Side-chain choices in a minibinder for a DSBA-like protein

The target is a DSBA-like thioredoxin domain-containing protein from Actinomycetes.

Target sequence: MDVICSWSYVGFTRFRRAADRARAEGRDVTTRFRPFELAPGAPTDGVPLLDAIRFAFGDHGVEATARVIPIAAAEGLVLNYEKGIATGTFDAHRLIAQADAQGLGEDMVERLFRAHFTDGLHVGDPDTLARLAAEVGVVWDGAAGTGELRAALDKVRDEGVRGVPMFAFAGGPTLTGAVGEGDLSAALAA

Starting binder sequence: MMSEEEFKKRFLKKVEKLREKFRKNGDGEKVESEGDPDDEIYEAIEEFRKVLEHFPDARERAFFYFALFAIFTLDPELSEELKELIKEFLESQ

Structure prediction before any mutation:
Amino acid sequence: MDVICSWSYVGFTRFRRAADRARAEGRDVTTRFRPFELAPGAPTDGVPLLDAIRFAFGDHGVEATARVIPIAAAEGLVLNYEKGIATGTFDAHRLIAQADAQGLGEDMVERLFRAHFTDGLHVGDPDTLARLAAEVGVVWDGAAGTGELRAALDKVRDEGVRGVPMFAFAGGPTLTGAVGEGDLSAALAA
Amino acid sequence: MMSEEEFKKRFLKKVEKLREKFRKNGDGEKVESEGDPDDEIYEAIEEFRKVLEHFPDARERAFFYFALFAIFTLDPELSEELKELIKEFLESQ
């Protein structure tokens, strides 16, 4: 997954809903979040997201972003692109890795998606990451985990992962893209 | 020796070609596919970070970075042209 990927947000939301249903039925569902950067090494100075899209793709690019909004809305998600900040996500992934080790990975990932897509917060900003970690209850060491994250990013790439979201089920299928909740539920039942 | 301004000018011509290609195809629902990045994109991004060190404006660095990623995802011909431009700039330094 990557924090700035709208389809990762949709896919994660569908997955968490399916997983929570399975947990309510007594199933033991555990998750592990593996990092993927859509824009590896992107700067974290932060620019308005729609300005970056317009620069690369023109006005038609801005218009095209509207296509995911109704799909996300069907999942109860509000994508506020007008507030979005284009940024690299390396440090956001370091925070996810530390949260995951503390059993807070799902909560941290949800908070980072919502921060970026709904609240219009700068998820590449160190002060913002520290505040979001505190909101979730994650003990965040902003100076740790750089080497470990680089290794994890390399490992994901070496395994042939080229796009997100991607869902790998232990002893089961690998599903790529923002797959439907029904397919995610079926994969959890296998 | 290629100046920063000359590099930007040549890069912007490629961005204009991308915008035109996207405008022509942006009405088609299947043309928005991002395509999977390959290993060459990661190498090009690393070389481009060296180019960005010559750009004093942080906002401009971000715009050019995201445009590079868009070109590499969507247009193999422009990707090859951009790789050559990056190499030319770095070798001229």

Every structure here is a computed model of target and binder together, and every outcome is a prediction rather than a measurement.

1. Does R to M at position 61 of the binder strengthen its binding to the target? No, predicted binding gets weaker, and the starting design remains the incumbent. R61, in the binder's fourth helix, only grazes the target's D45, and methionine makes no lasting contact. The positive charge may be useful near that acidic residue even without a close pairing.

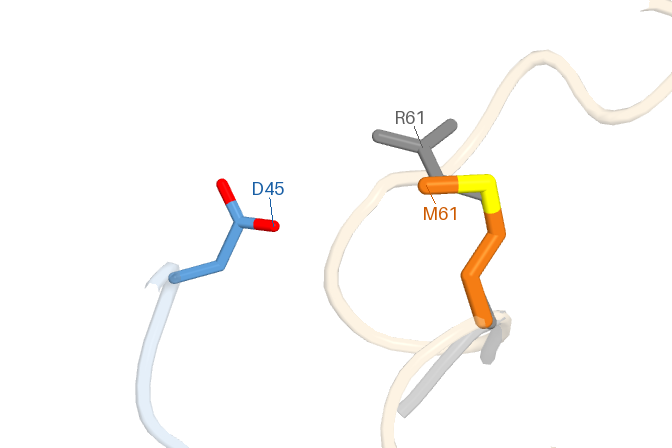
R to M at binder position 61 near target D45, with the old side chain in gray, the new one in orange and the target in blue. Only one of the repeated predictions is pictured each time, with dashes for its possible hydrogen bonds; some don't hold up in repeat predictions, and the text doesn't count them.

2. Should the mutant with A to V at position 58 be considered a downgrade from the incumbent? No, it is predicted to be essentially a lateral move, and it is not kept. At this fourth-helix position, alanine and valine both rest against the target's D45, so the extra bulk finds no new partner.

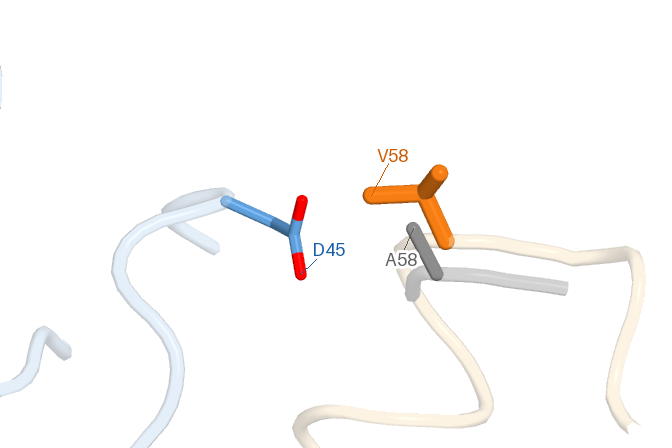
A to V at binder position 58, with target D45.

3. What does R to F at position 59 do to affinity for the target? It reduces predicted affinity sharply. The binder's R59 lies against the target's V47 and forms a salt bridge with its D51. The mutant cannot be placed reliably on the target, so its contacts are unknown, but a rigid, uncharged ring is probably a poor substitute beside an aspartate.

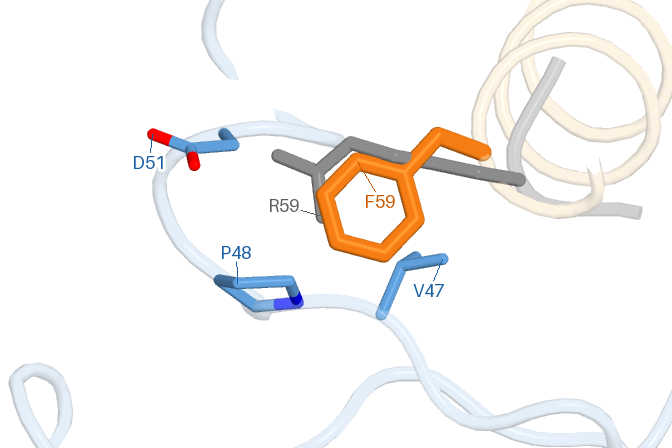
R to F at binder position 59, with target V47, P48 and D51.

4. Does F to A at position 63 strengthen binding? No, modelled binding gets weaker. From the fourth helix, F63 spreads across the target's V47, D51, A52 and F55, whereas alanine reaches only F55. Elsewhere the binder's S33 gains a backbone hydrogen bond and its D36 a salt bridge, both with the target's R162, but these apparently cannot make up for the surface the ring covers.

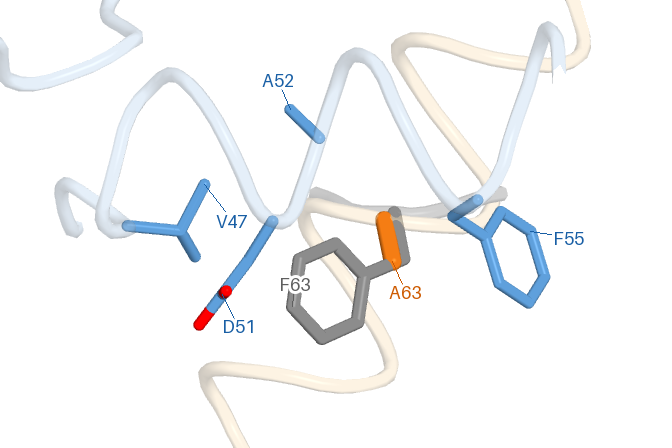
F to A at binder position 63, with target V47, D51, A52 and F55.

5. Is the mutant with D to G at position 27 a downgrade from the incumbent? No, the prediction is about level, and the incumbent stays. D27, in a binder loop, brushes the target's R67, while the glycine hydrogen-bonds to that arginine through its backbone. The new bond may simply offset the loss of a weak attraction between opposite charges.

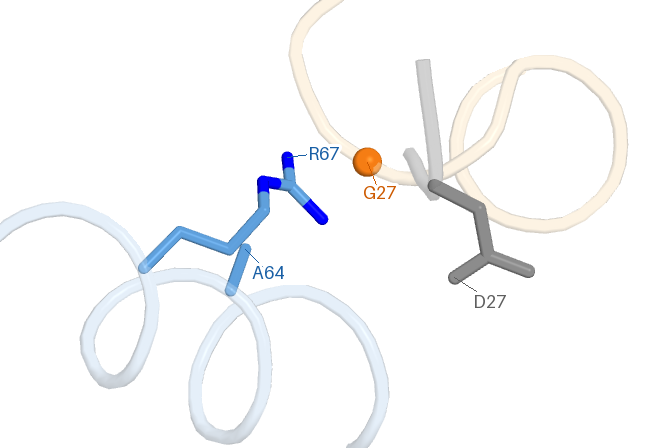
D to G at binder position 27, with target A64 and R67 and the old binder laid onto the new pose.

6. What does R to E at position 19 do to affinity? It greatly reduces the expected affinity. R19, in the binder's first helix, hydrogen-bonds to the backbone of the target's F55 and lies along its F57 and G58. The mutant yields no trustworthy complex. A likely reason is that arginine can donate a hydrogen bond to a backbone carbonyl, which negatively charged glutamate cannot.

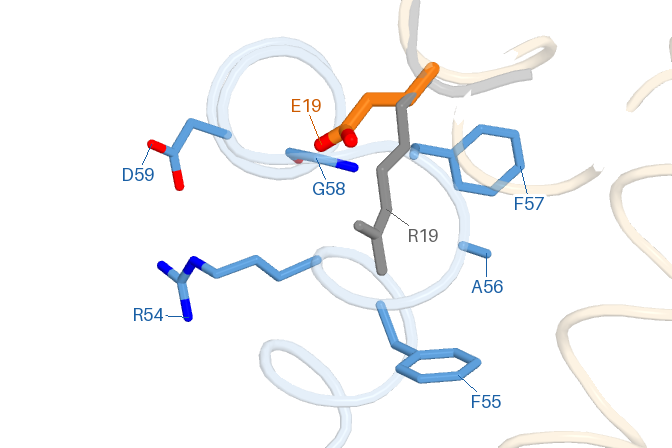
R to E at binder position 19, laid onto the incumbent's pose, with target R54 through D59.

7. Does I in place of the same arginine, R to I at position 19, strengthen binding? No, predicted binding gets far weaker, and the binder's placement is uncertain. Isoleucine is hydrophobic, as is the target's F57, but its short, branched side chain has no way to replace the hydrogen bond to the target's backbone.

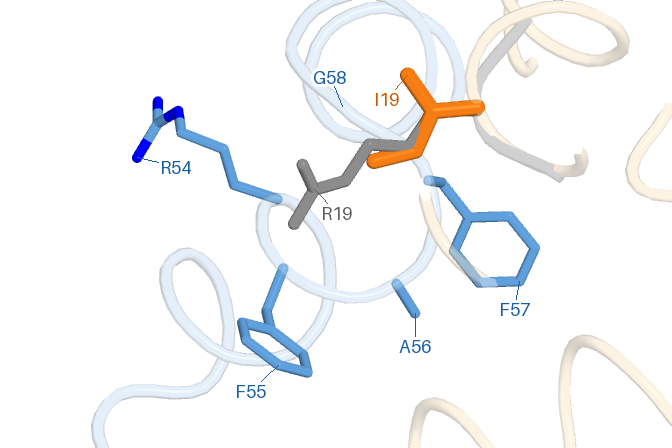
R to I at binder position 19, laid onto the incumbent's pose, with target R54 through G58.

8. Should R to M at position 19 count as a downgrade? Yes, it is computed to be a large one, with no dependable model of the complex. Methionine resembles the long, flexible stem of arginine without its charged, hydrogen-bonding tip, which suggests that the stem alone is not enough.

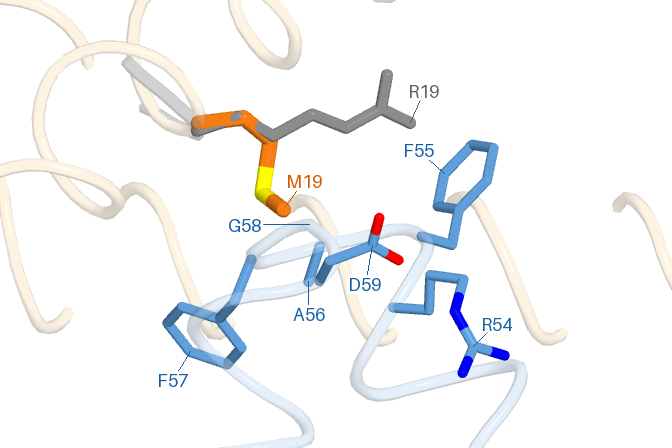
R to M at binder position 19, laid onto the incumbent's pose, with target R54 through D59.

9. What does A to D at position 58 do to affinity? It lowers predicted affinity. Like alanine, aspartate touches the target's D45, but it brings negative charges together. The binder's R59 also loses its salt bridge to target D51, and the binder's F66 trades target A42 for A52. Since the similarly sized valine is tolerated here, charge is a likelier cause than bulk.

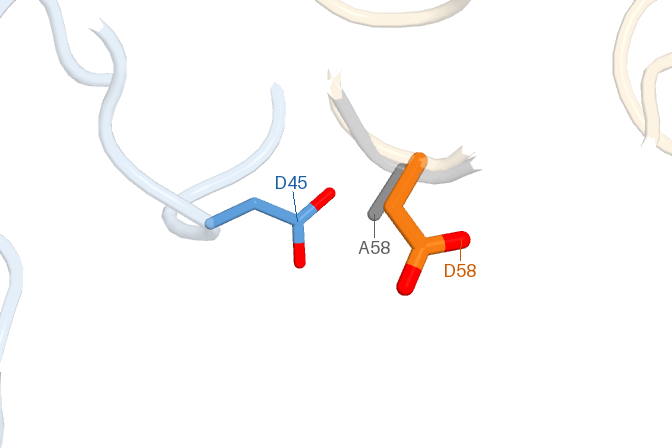
A to D at binder position 58, with target D45.

10. Does A to L at position 70 strengthen binding? No, computed binding gets much weaker. A70, in the binder's fourth helix, sits directly against the target's F57, and the mutant finds no convincing fit to the target. There is probably room for a methyl group here and little more.

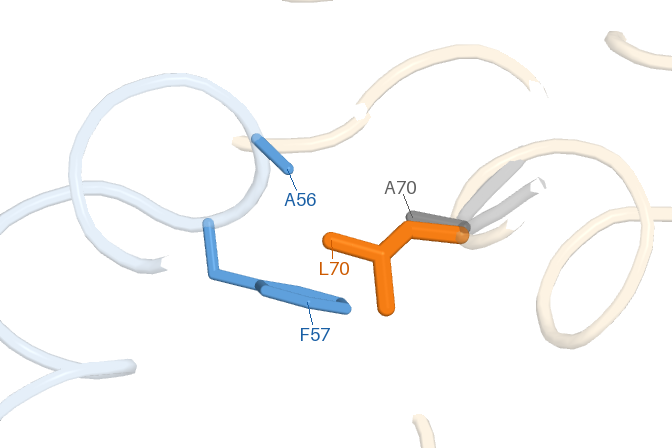
A to L at binder position 70, laid onto the incumbent's pose, with target A56 and F57.

11. Is the mutant with R to N at position 19 a downgrade from the incumbent? Yes, a predicted downgrade, though milder than the earlier mutations here. Asparagine keeps contact with the target's F57 and hydrogen-bonds to the target's backbone at G58 instead of F55. That substitute bond may be what limits the damage.

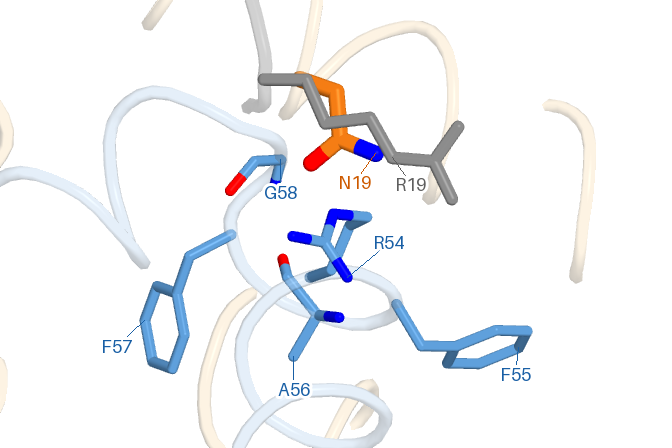
R to N at binder position 19, with target R54 through G58.

12. What does R to T at position 19 do to affinity? It reduces modelled affinity steeply, leaving no reliable arrangement to inspect. Threonine can donate a hydrogen bond, but its hydroxyl sits close to the binder's main chain and probably cannot reach the target's backbone as arginine and asparagine do. The incumbent keeps R19.

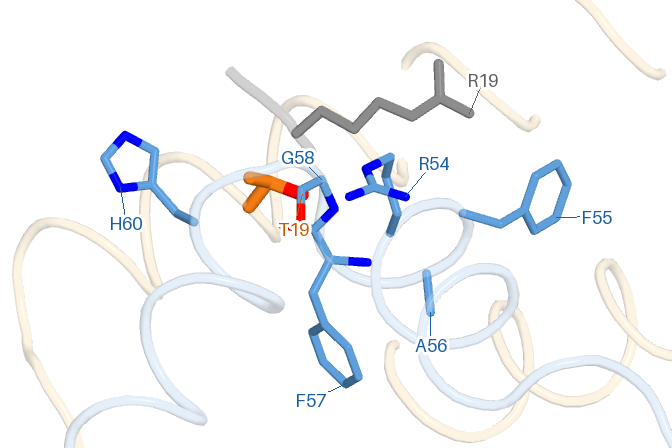
R to T at binder position 19, with target R54 through G58 and H60.

13. Does G to F at position 28 strengthen binding? Yes, it strengthens predicted binding, and this mutant becomes the incumbent. G28, in the binder's second helix, has no stable contact with the target, whereas phenylalanine nestles among the target's I53, F57, A64 and T65. Nearby, binder E29 now meets target W7, binder V31 meets target F57, and binder E32 hydrogen-bonds to target S6. The ring seems to fill a vacant, largely hydrophobic patch and help seat the rest of its helix.

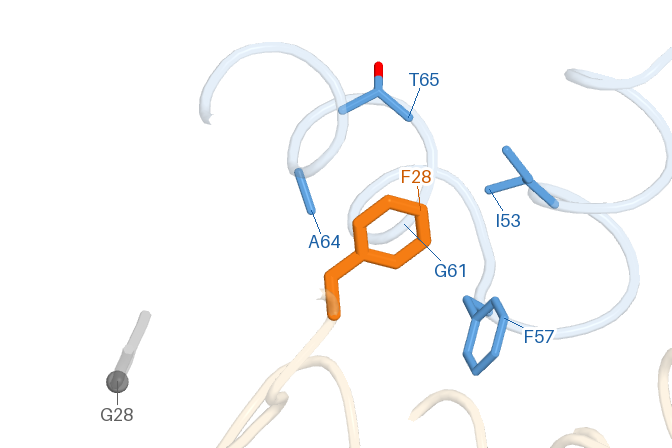
G to F at binder position 28, with target I53, F57, G61, A64 and T65 and the old binder laid onto the new pose.

14. Should the mutant combining P to F at position 37 with A to V at position 62 be considered a downgrade? No, it is a predicted upgrade, and both mutations join F28 in the incumbent. In a binder loop, P37 rests on the target's R157 and R162, while F37 only skims the target's L38, P40 and R157. In the fourth helix, V62 keeps alanine's contact with target V47 and adds D45. Binder E32 also gains a hydrogen bond to target W7, and binder D36 settles against target R162 in a salt bridge. Valine's wider reach or a rearranged loop could explain the gain, but neither mutation is tested alone.

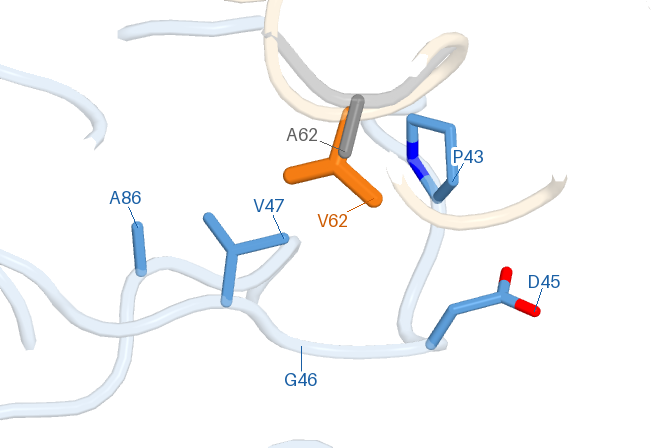
A to V at binder position 62, with target P43, D45, G46, V47 and A86.

15. What does F to I at position 69 do to affinity? It raises predicted affinity, and the mutation is kept. F69, in the binder's fourth helix, contacts the target's A39 and P40, while isoleucine retains only A39. The contacts do not explain the gain, though a smaller side chain may fit more easily against this target loop.

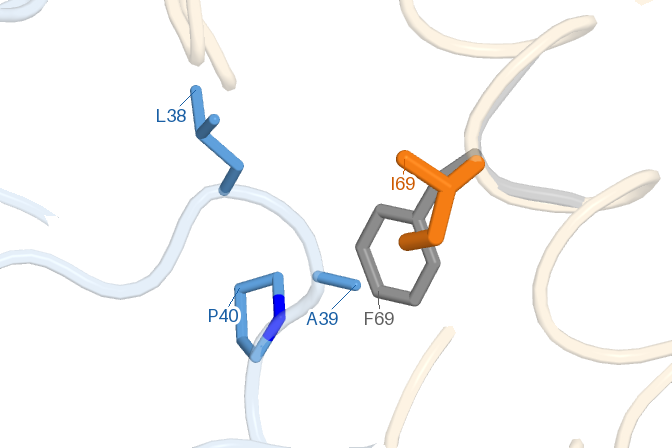
F to I at binder position 69, with target L38, A39 and P40.

The best design overall carries G to F at position 28, P to F at position 37, A to V at position 62 and F to I at position 69. It is predicted to bind far better than the starting design, and its interface is modelled with confidence.

Final binder sequence: MMSEEEFKKRFLKKVEKLREKFRKNGDFEKVESEGDFDDEIYEAIEEFRKVLEHFPDARERVFFYFALIAIFTLDPELSEELKELIKEFLESQ

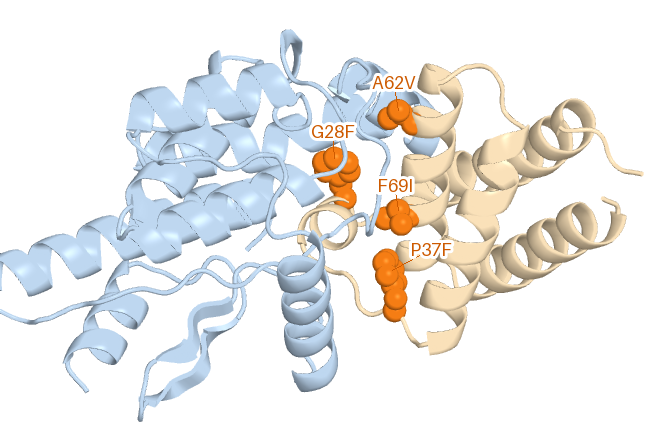
The whole final complex, with the target in pale blue, the binder in pale orange and the side chains that differ from the start as orange spheres.

The predictions favor a binder that covers the target's F55 and F57 with hydrophobic side chains of suitable size: phenylalanine at binder positions 28 and 63, but a small alanine at 70. Along the target's loop from A39 to V47, they favor isoleucine over phenylalanine at binder position 69, and the binder's F37 and V62 taken as a pair. The binder's Y65 and F66 also line that loop, although no mutant tests them.

Among the polar positions, the predictions favor arginine at binder position 19, where it reaches the target's backbone and outperforms every replacement tried. They also favor arginine at 59 and 61, near the target's acidic D51 and D45, even though the final model lacks the salt bridge from 59. The binder changes to avoid are replacing these arginines, removing the ring at 63, adding bulk at 70 and placing a negative charge at 58 beside the target's D45.